# Nanobody variants against a GST N-terminal domain-containing protein

The target was a GST N-terminal domain-containing protein: MGEVVNNMVKLFVTPSCPYCFTLKEFLKEHNIKFKEIDVSQNEKVKDELIKKTGKMEVPIVEIEGEIIVGFDKEKICKLLNIKE

The starting nanobody, numbered sequentially along the chain, was: QLQLVETGGGLVKPGGSLRLSCVVSGFTVSDANMAWVRQAPGKELEWVSTILGKDRYAYYEDSVRGRFTISTDNAKNTLYLQMSSLKPEDTAVYYCARISGFISHKENWLDPWGQGTQVTVSS

Backbone model:
Amino acid sequence: MGEVVNNMVKLFVTPSCPYCFTLKEFLKEHNIKFKEIDVSQNEKVKDELIKKTGKMEVPIVEIEGEIIVGFDKEKICKLLNIKE
Amino acid sequence: QLQLVETGGGLVKPGGSLRLSCVVSGFTVSDANMAWVRQAPGKELEWVSTILGKDRYAYYEDSVRGRFTISTDNAKNTLYLQMSSLKPEDTAVYYCARISGFISHKENWLDPWGQGTQVTVSS
């Protein structure tokens, strides 16, 4: 994966989640574009995420199909090639 | 027993400064992701700042960036929020908390959290 293809980062959040705000600021700081999806009003998305992760937690980050639960900075940096 | 105790609030004039302290027992503050959140009268809880336990990197809500500094003192197992250039909009009860995440409509991304300390910015 040396060639850059349109990389979609999806961020699954709730409106009042402090960890979600923290992760958003991290992504903005590194100029990473992301699609924000509010799961608090979407039972279908919530159920799909629980099936995939086995957990009732946010934030969830999806990077090119890979699901990361929580703000796992090391893993996110590795997948996005961010040096800190 | 997990416990967080916030102190350092008070009445201050606009432009003033305060340092909030959060003394933690039952876990090591530097091993956790910690946050300050606040609630103004009649408003929802707002995230203010986060410090990550692993690399000690800090993040701030836009309206406080450049005015507030979150930090820890590991010897005292204490989280701080240094606030400067305070504005009336900063008036709120401030809570420190360890961050966790939940998807349910019944909260608790903050577990544990303290009883809060009142900050009032008024002339």

All structures and binding outcomes here were computed, not measured.

## 1. Lys54Arg

Against the starting design, Lys54Arg was predicted to leave the nanobody a poorer binder. Lys54, in CDR2, had no steady contact with the target, yet the mutant could not be placed on it with confidence. The contacts did not explain the loss, and the start remained the running best.

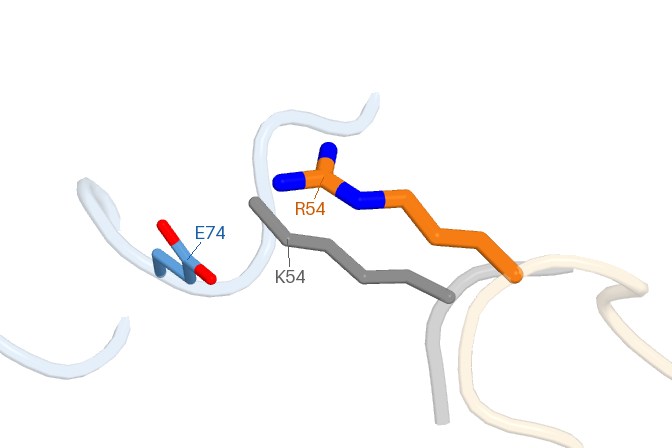
Lys54Arg near target Glu74, with the old side chain in gray, the new one in orange and the target in blue. Throughout, dashed lines are the polar contacts of just the one model drawn; only those that persist from model to model count as bonds in the text.

## 2. Ile103Gly

As a result of Ile103Gly, predicted affinity was lost. Ile103, in CDR3, had made a backbone-to-backbone hydrogen bond with target Met56 and rested against Met56, Glu57 and Val58. The mutant had no reliable binding mode and was dropped. Glycine removes the side chain and frees the backbone, so it may have left the loop too flexible.

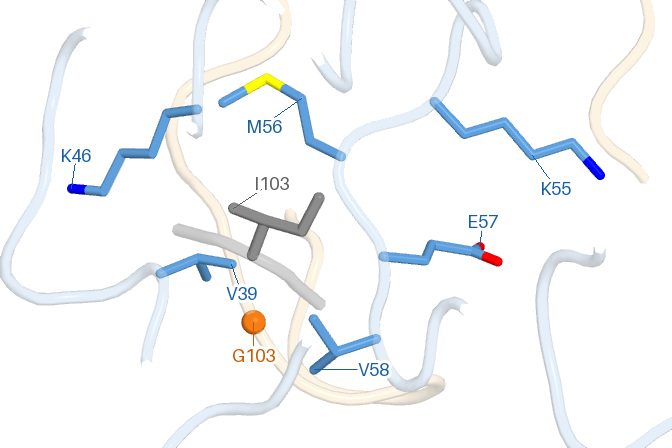
Ile103Gly beside target Met56, Glu57 and Val58.

## 3. Tyr59Thr

Tyr59Thr, compared with the running best, was predicted to reduce affinity. Tyr59, in CDR2, had lain against target Thr22, Glu25, Phe26 and Phe71 while hydrogen bonding to Lys73. Threonine keeps a hydroxyl but was probably too short to span that patch. Its complex was uncertain, and tyrosine stayed.

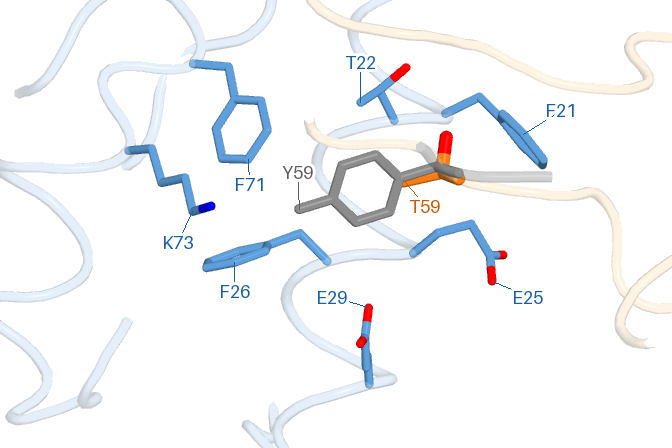
Tyr59Thr among target Thr22, Glu25, Phe26, Phe71 and Lys73.

## 4. Thr50Gln

Thr50Gln was predicted to make a poorer binder than the running best. Thr50, in CDR2, had both hydrogen bonded to target Thr22 and packed against it. The mutant gave no dependable structure of the complex and was set aside. The longer glutamine may not have fitted such a close contact.

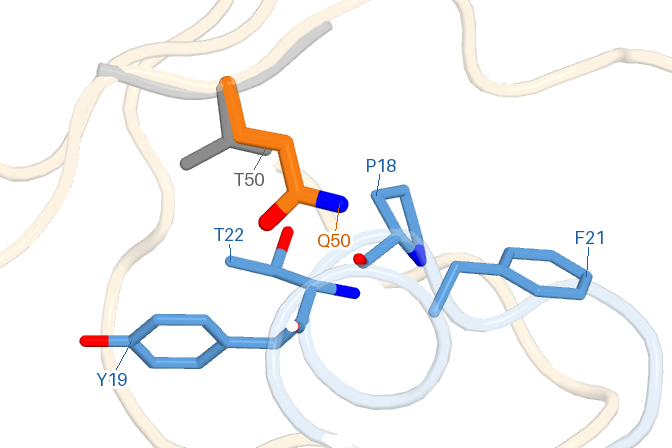
Thr50Gln laid onto the earlier design's pose, with target Pro18, Tyr19, Phe21 and Thr22.

## 5. Ile99Glu

With Ile99Glu, modelled affinity toward the target fell. Ile99, in CDR3, had leaned on target Tyr19, whereas the mutant found no convincing position. Partly burying a carboxylate costs it favorable contacts with water, which plausibly counted against glutamate here. The edit was not kept.

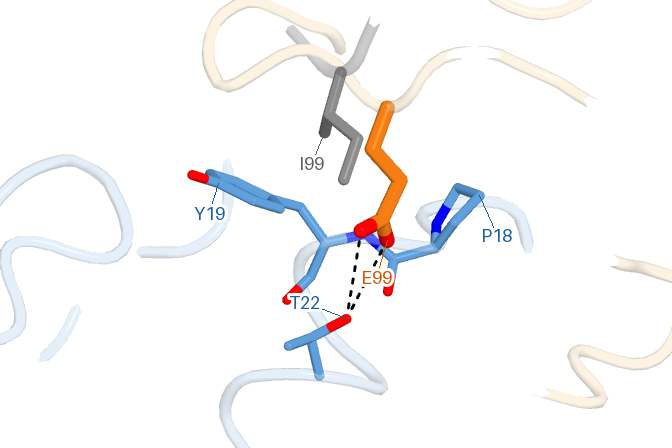
Ile99Glu near target Pro18, Tyr19 and Thr22.

## 6. Trp109Ser

Trp109Ser was predicted to roughly preserve the affinity of the running best. The CDR3 tryptophan had covered target Ser16, Cys17 and Pro18, which serine only grazed, and binder Asn33 also stopped packing against target Tyr19. Losing these contacts at so little cost suggested that the large indole was not essential. With no gain, the running best stood.

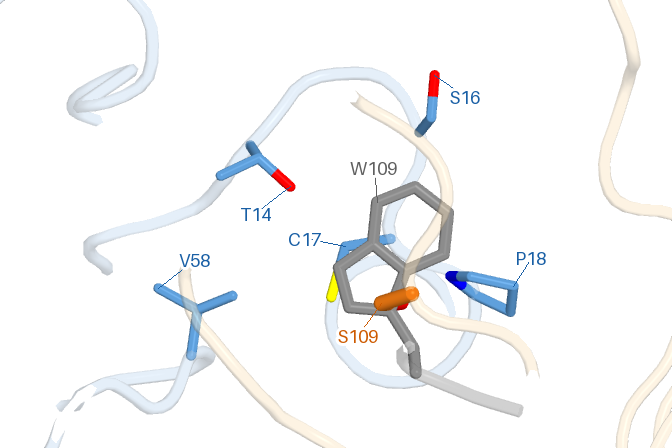
Trp109Ser beside target Ser16, Cys17 and Pro18.

## 7. Asn33Ile

Against the running best, Asn33Ile was predicted to give a weaker binder. Asn33, in CDR1, had touched target Tyr19 and formed a hydrogen bond with it. Isoleucine's branched, nonpolar side chain cannot make that bond, which may be why the mutant's placement was unreliable. It was discarded.

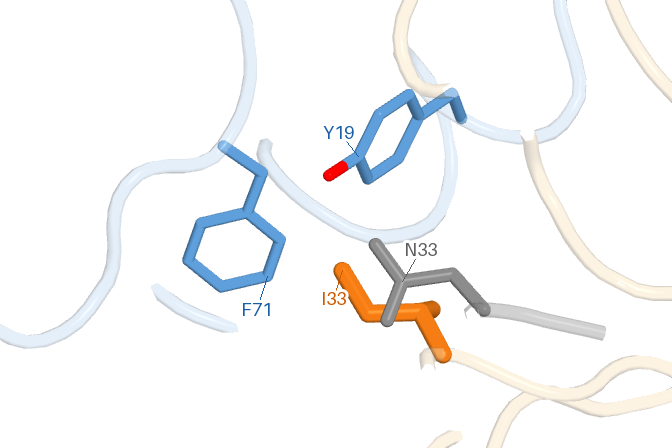
Asn33Ile with target Tyr19 and Phe71.

## 8. Tyr59Arg

Predicted affinity was lost through Tyr59Arg, and the edit was dropped. No trustworthy complex emerged to compare with the tyrosine's broad packing. Arginine has the reach that threonine lacked, but it has no aromatic ring and would probably bring a positive charge near target Lys73, the tyrosine's hydrogen-bond partner.

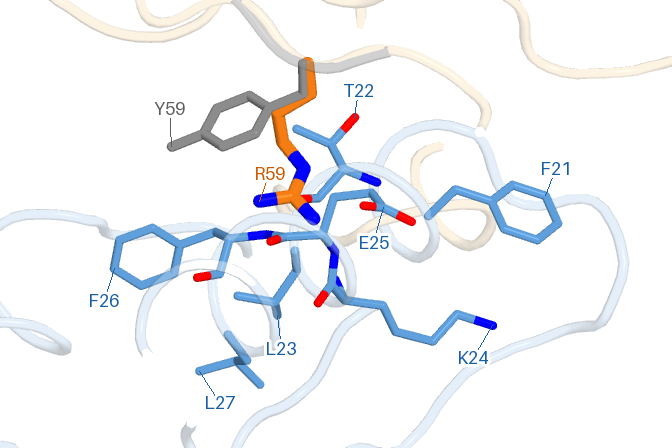
Tyr59Arg laid onto the earlier design's pose, near target Thr22, Glu25 and Phe26.

## 9. Ile103Asn

Ile103Asn, compared with the running best, was predicted to keep affinity about level, and it was not adopted. Asparagine only brushed target Met56 and Glu57, giving up the isoleucine's packing and backbone hydrogen bond. Meanwhile binder Phe102 came to rest on target Tyr19, which may have compensated. Unlike glycine, a polar side chain was tolerated here.

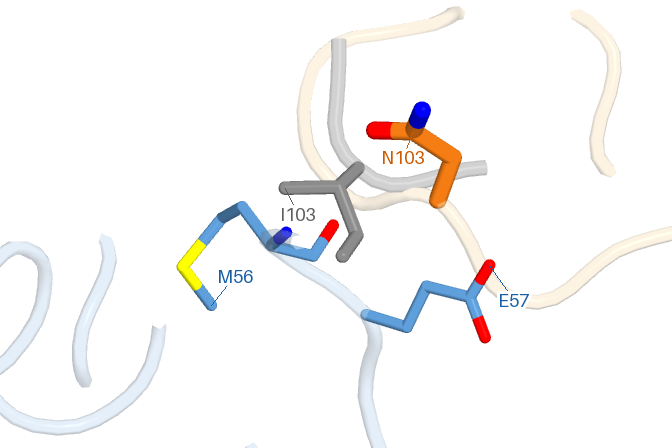
Ile103Asn by target Met56 and Glu57, with the old binder laid onto the new pose.

## 10. Tyr59Gln

Tyr59Gln was predicted to leave a poorer binder than the running best. The mutant's binding mode was unresolved, and tyrosine was retained. Glutamine can hydrogen bond but offers no ring to lay against target Thr22, Glu25 and Phe26. Together with threonine and arginine, it suggested that polar groups alone could not replace the aromatic surface.

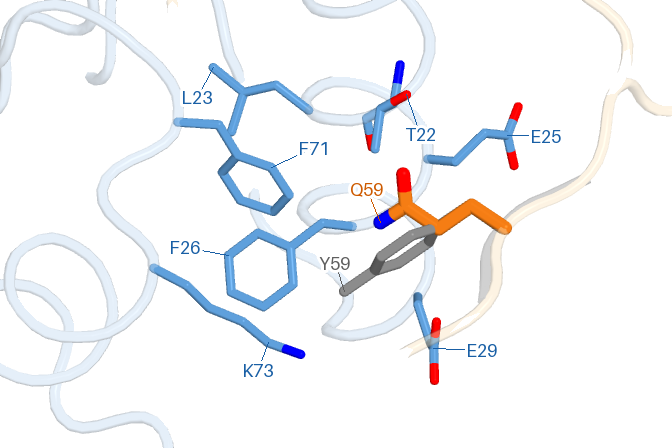
Tyr59Gln laid onto the earlier design's pose, among target Thr22, Glu25, Phe26, Phe71 and Lys73.

## 11. Asn33Asp

As a result of Asn33Asp, a great deal of predicted affinity was gained, and the mutant became the running best. Aspartate kept the same hydrogen bond and packing with target Tyr19, while binder Ile103 lost its contact with target Val58, so the contacts alone did not explain the gain. One possibility is that a carboxylate, similar in shape to the amide, accepted a stronger hydrogen bond from the tyrosine hydroxyl. That would also fit the loss with isoleucine.

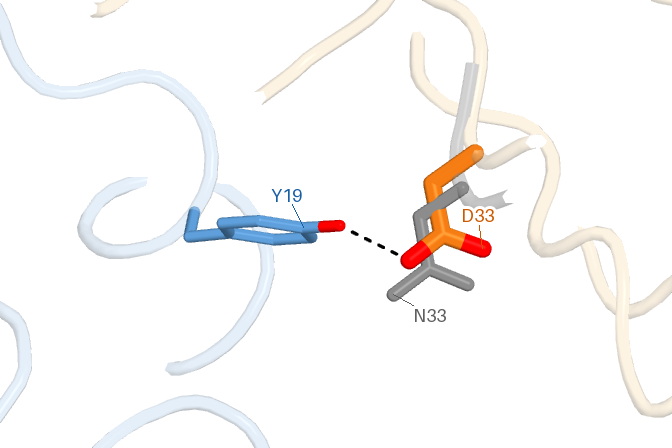
Asn33Asp next to target Tyr19.

## 12. Tyr57Ser

Tyr57Ser, compared with the new running best, was predicted to enhance affinity, and it was carried forward. The CDR2 tyrosine had packed against and hydrogen bonded to target Glu29. Serine bonded to target Lys73 instead, and binder Tyr59 lost its packing with target Phe71. The short hydroxyl side chain may have let the loop sit more comfortably, despite offering less surface.

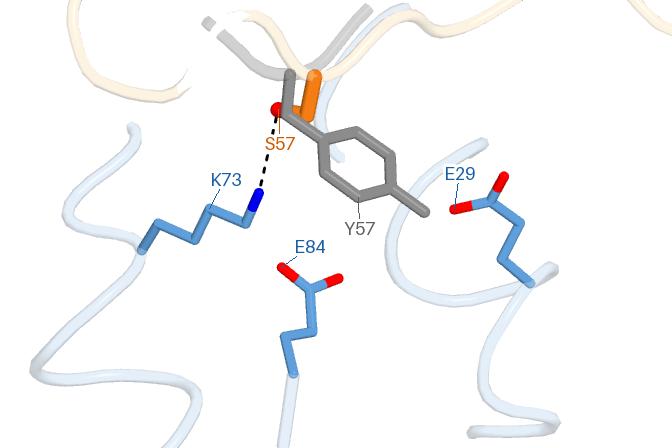
Tyr57Ser with target Glu29, Lys73 and Glu84.

## 13. Thr50Ser and Ser104Ala

Against the running best, Thr50Ser with Ser104Ala was predicted to leave a far poorer binder, and neither edit was kept. Ser50 retained the hydrogen bond and packing with target Thr22, and position 104, in CDR3, still only skimmed target Met56.

The contact changes lay elsewhere. Binder Leu52 gained packing with target Tyr19 and Thr22, and binder Tyr59 traded target Glu25 for Phe71. Binder Lys54 lost a salt bridge that it had by then formed with target Glu74. CDR2 may have shifted unfavorably, but the loss could not be assigned to either edit alone.

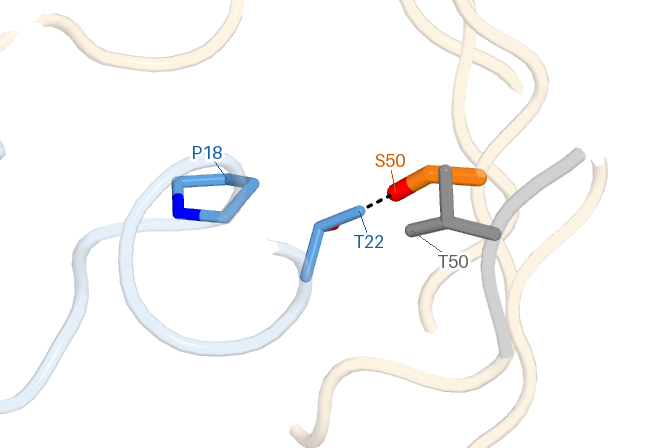
Thr50Ser beside target Pro18 and Thr22.

## 14. His105Tyr

With His105Tyr, predicted affinity was neither clearly gained nor lost. The CDR3 histidine had made only glancing contact with target Met56, whereas tyrosine settled against both Lys46 and Met56. Extra contact in this region brought no evident benefit, and the running best kept its histidine.

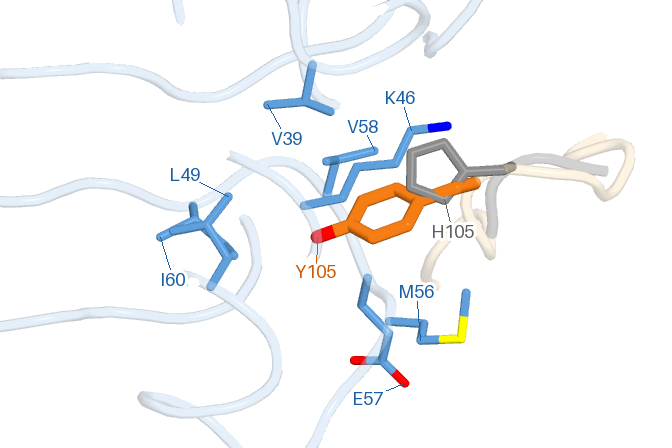
His105Tyr near target Lys46 and Met56.

## 15. Lys106Gly and Trp109Tyr

Lys106Gly with Trp109Tyr was predicted to enhance affinity over the running best, and both CDR3 edits were carried forward. Position 106 had no lasting target contact before or after. Tyr109 kept the tryptophan's packing against target Ser16, Cys17, Pro18 and Val58 and added a hydrogen bond to Thr14. Elsewhere, binder Asp62 lost a salt bridge with target Lys28.

The new hydrogen bond is a plausible reason for the gain, but glycine could also have changed how the loop bent. No mutant separated the two.

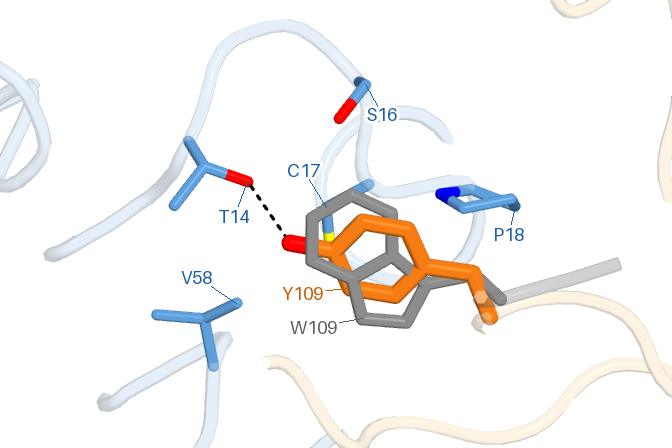
Trp109Tyr with target Thr14, Ser16, Cys17, Pro18 and Val58.

## 16. Ile99Arg

Ile99Arg was predicted to make a much poorer binder than the running best and was dropped. Ile99 had by now been resting on both Pro18 and Tyr19 of the target, while the mutant could not be positioned reliably. As with glutamate, a charged side chain seemed ill suited to these rings, and arginine's length may have added crowding.

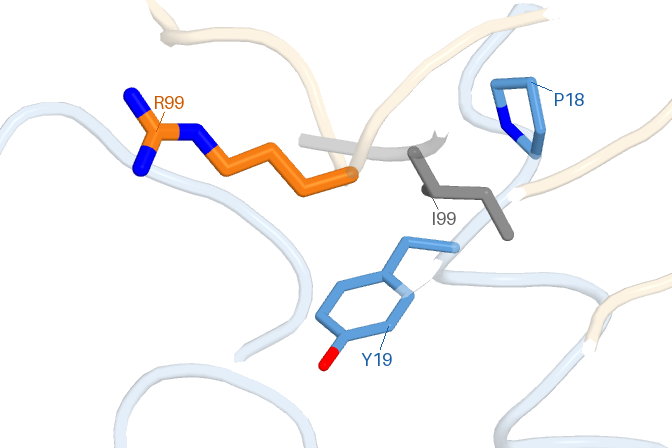
Ile99Arg next to target Pro18 and Tyr19.

## 17. Ile99Leu

As a result of Ile99Leu, predicted affinity was gained, and the edit was kept. Leucine packed against target Pro18 and Tyr19 just as isoleucine had, so no new partner explained the difference. It remains nonpolar, unlike glutamate and arginine, and branching one carbon farther from the backbone may have given it a better fit.

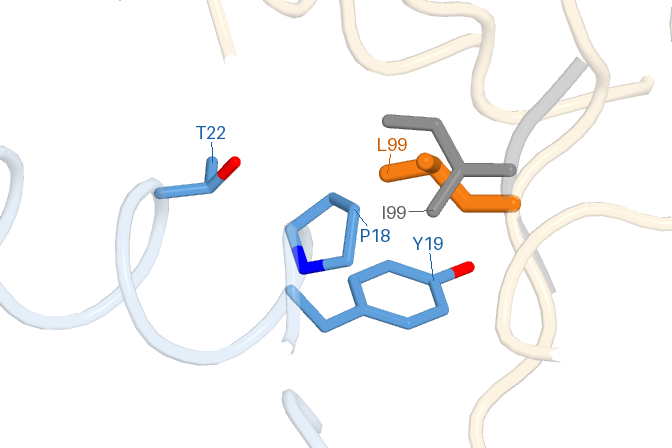
Ile99Leu near target Pro18, Tyr19 and Thr22.

## What this target wants from a binder

The best design overall carried Asn33Asp, Tyr57Ser, Ile99Leu, Lys106Gly and Trp109Tyr. It had a confidently modelled interface and was predicted to bind far better than the start.

Its sequence was: QLQLVETGGGLVKPGGSLRLSCVVSGFTVSDADMAWVRQAPGKELEWVSTILGKDRSAYYEDSVRGRFTISTDNAKNTLYLQMSSLKPEDTAVYYCARLSGFISHGENYLDPWGQGTQVTVSS

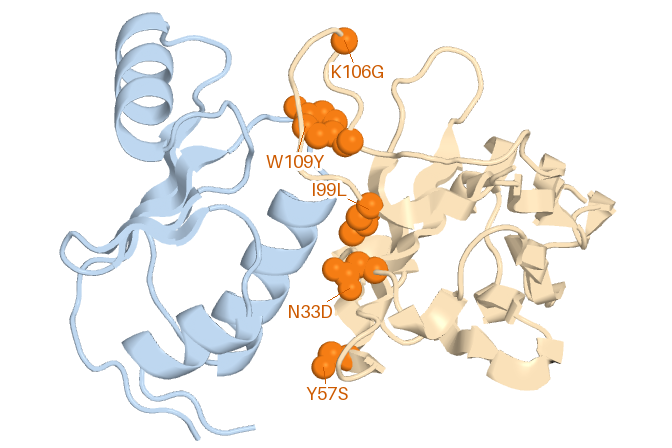
The final complex, with the target in pale blue, the binder in pale orange and side chains that differ from the start as orange spheres.

The interface centered on the target helix bearing Pro18, Tyr19, Thr22 and Glu25. There, the predictions favored aspartate at binder position 33 to hydrogen bond with Tyr19, a nonpolar leucine at 99, a compact threonine at 50 and an aromatic tyrosine at 59. In the binder's framework, Trp47 lay along the same helix and Arg65 formed a salt bridge with target Glu25, though neither was varied.

Around that core, the predictions favored a small serine at binder position 57, bonded to target Lys73. Nearby, binder Lys54 and Asp55 paired with target Glu74 and Lys73, respectively. In CDR3, Tyr109 was favored together with Gly106, while Gly101 and Ile103 made backbone hydrogen bonds to target Val58 and Met56.

The predictions argued against a charge of either sign at binder position 99, nonaromatic polar residues at 59, isoleucine at 33, glutamine at 50, arginine at 54, glycine at 103, and Thr50Ser combined with Ser104Ala. On the whole, they favored well-matched shape and well-placed hydrogen bonds over simply covering more of the target.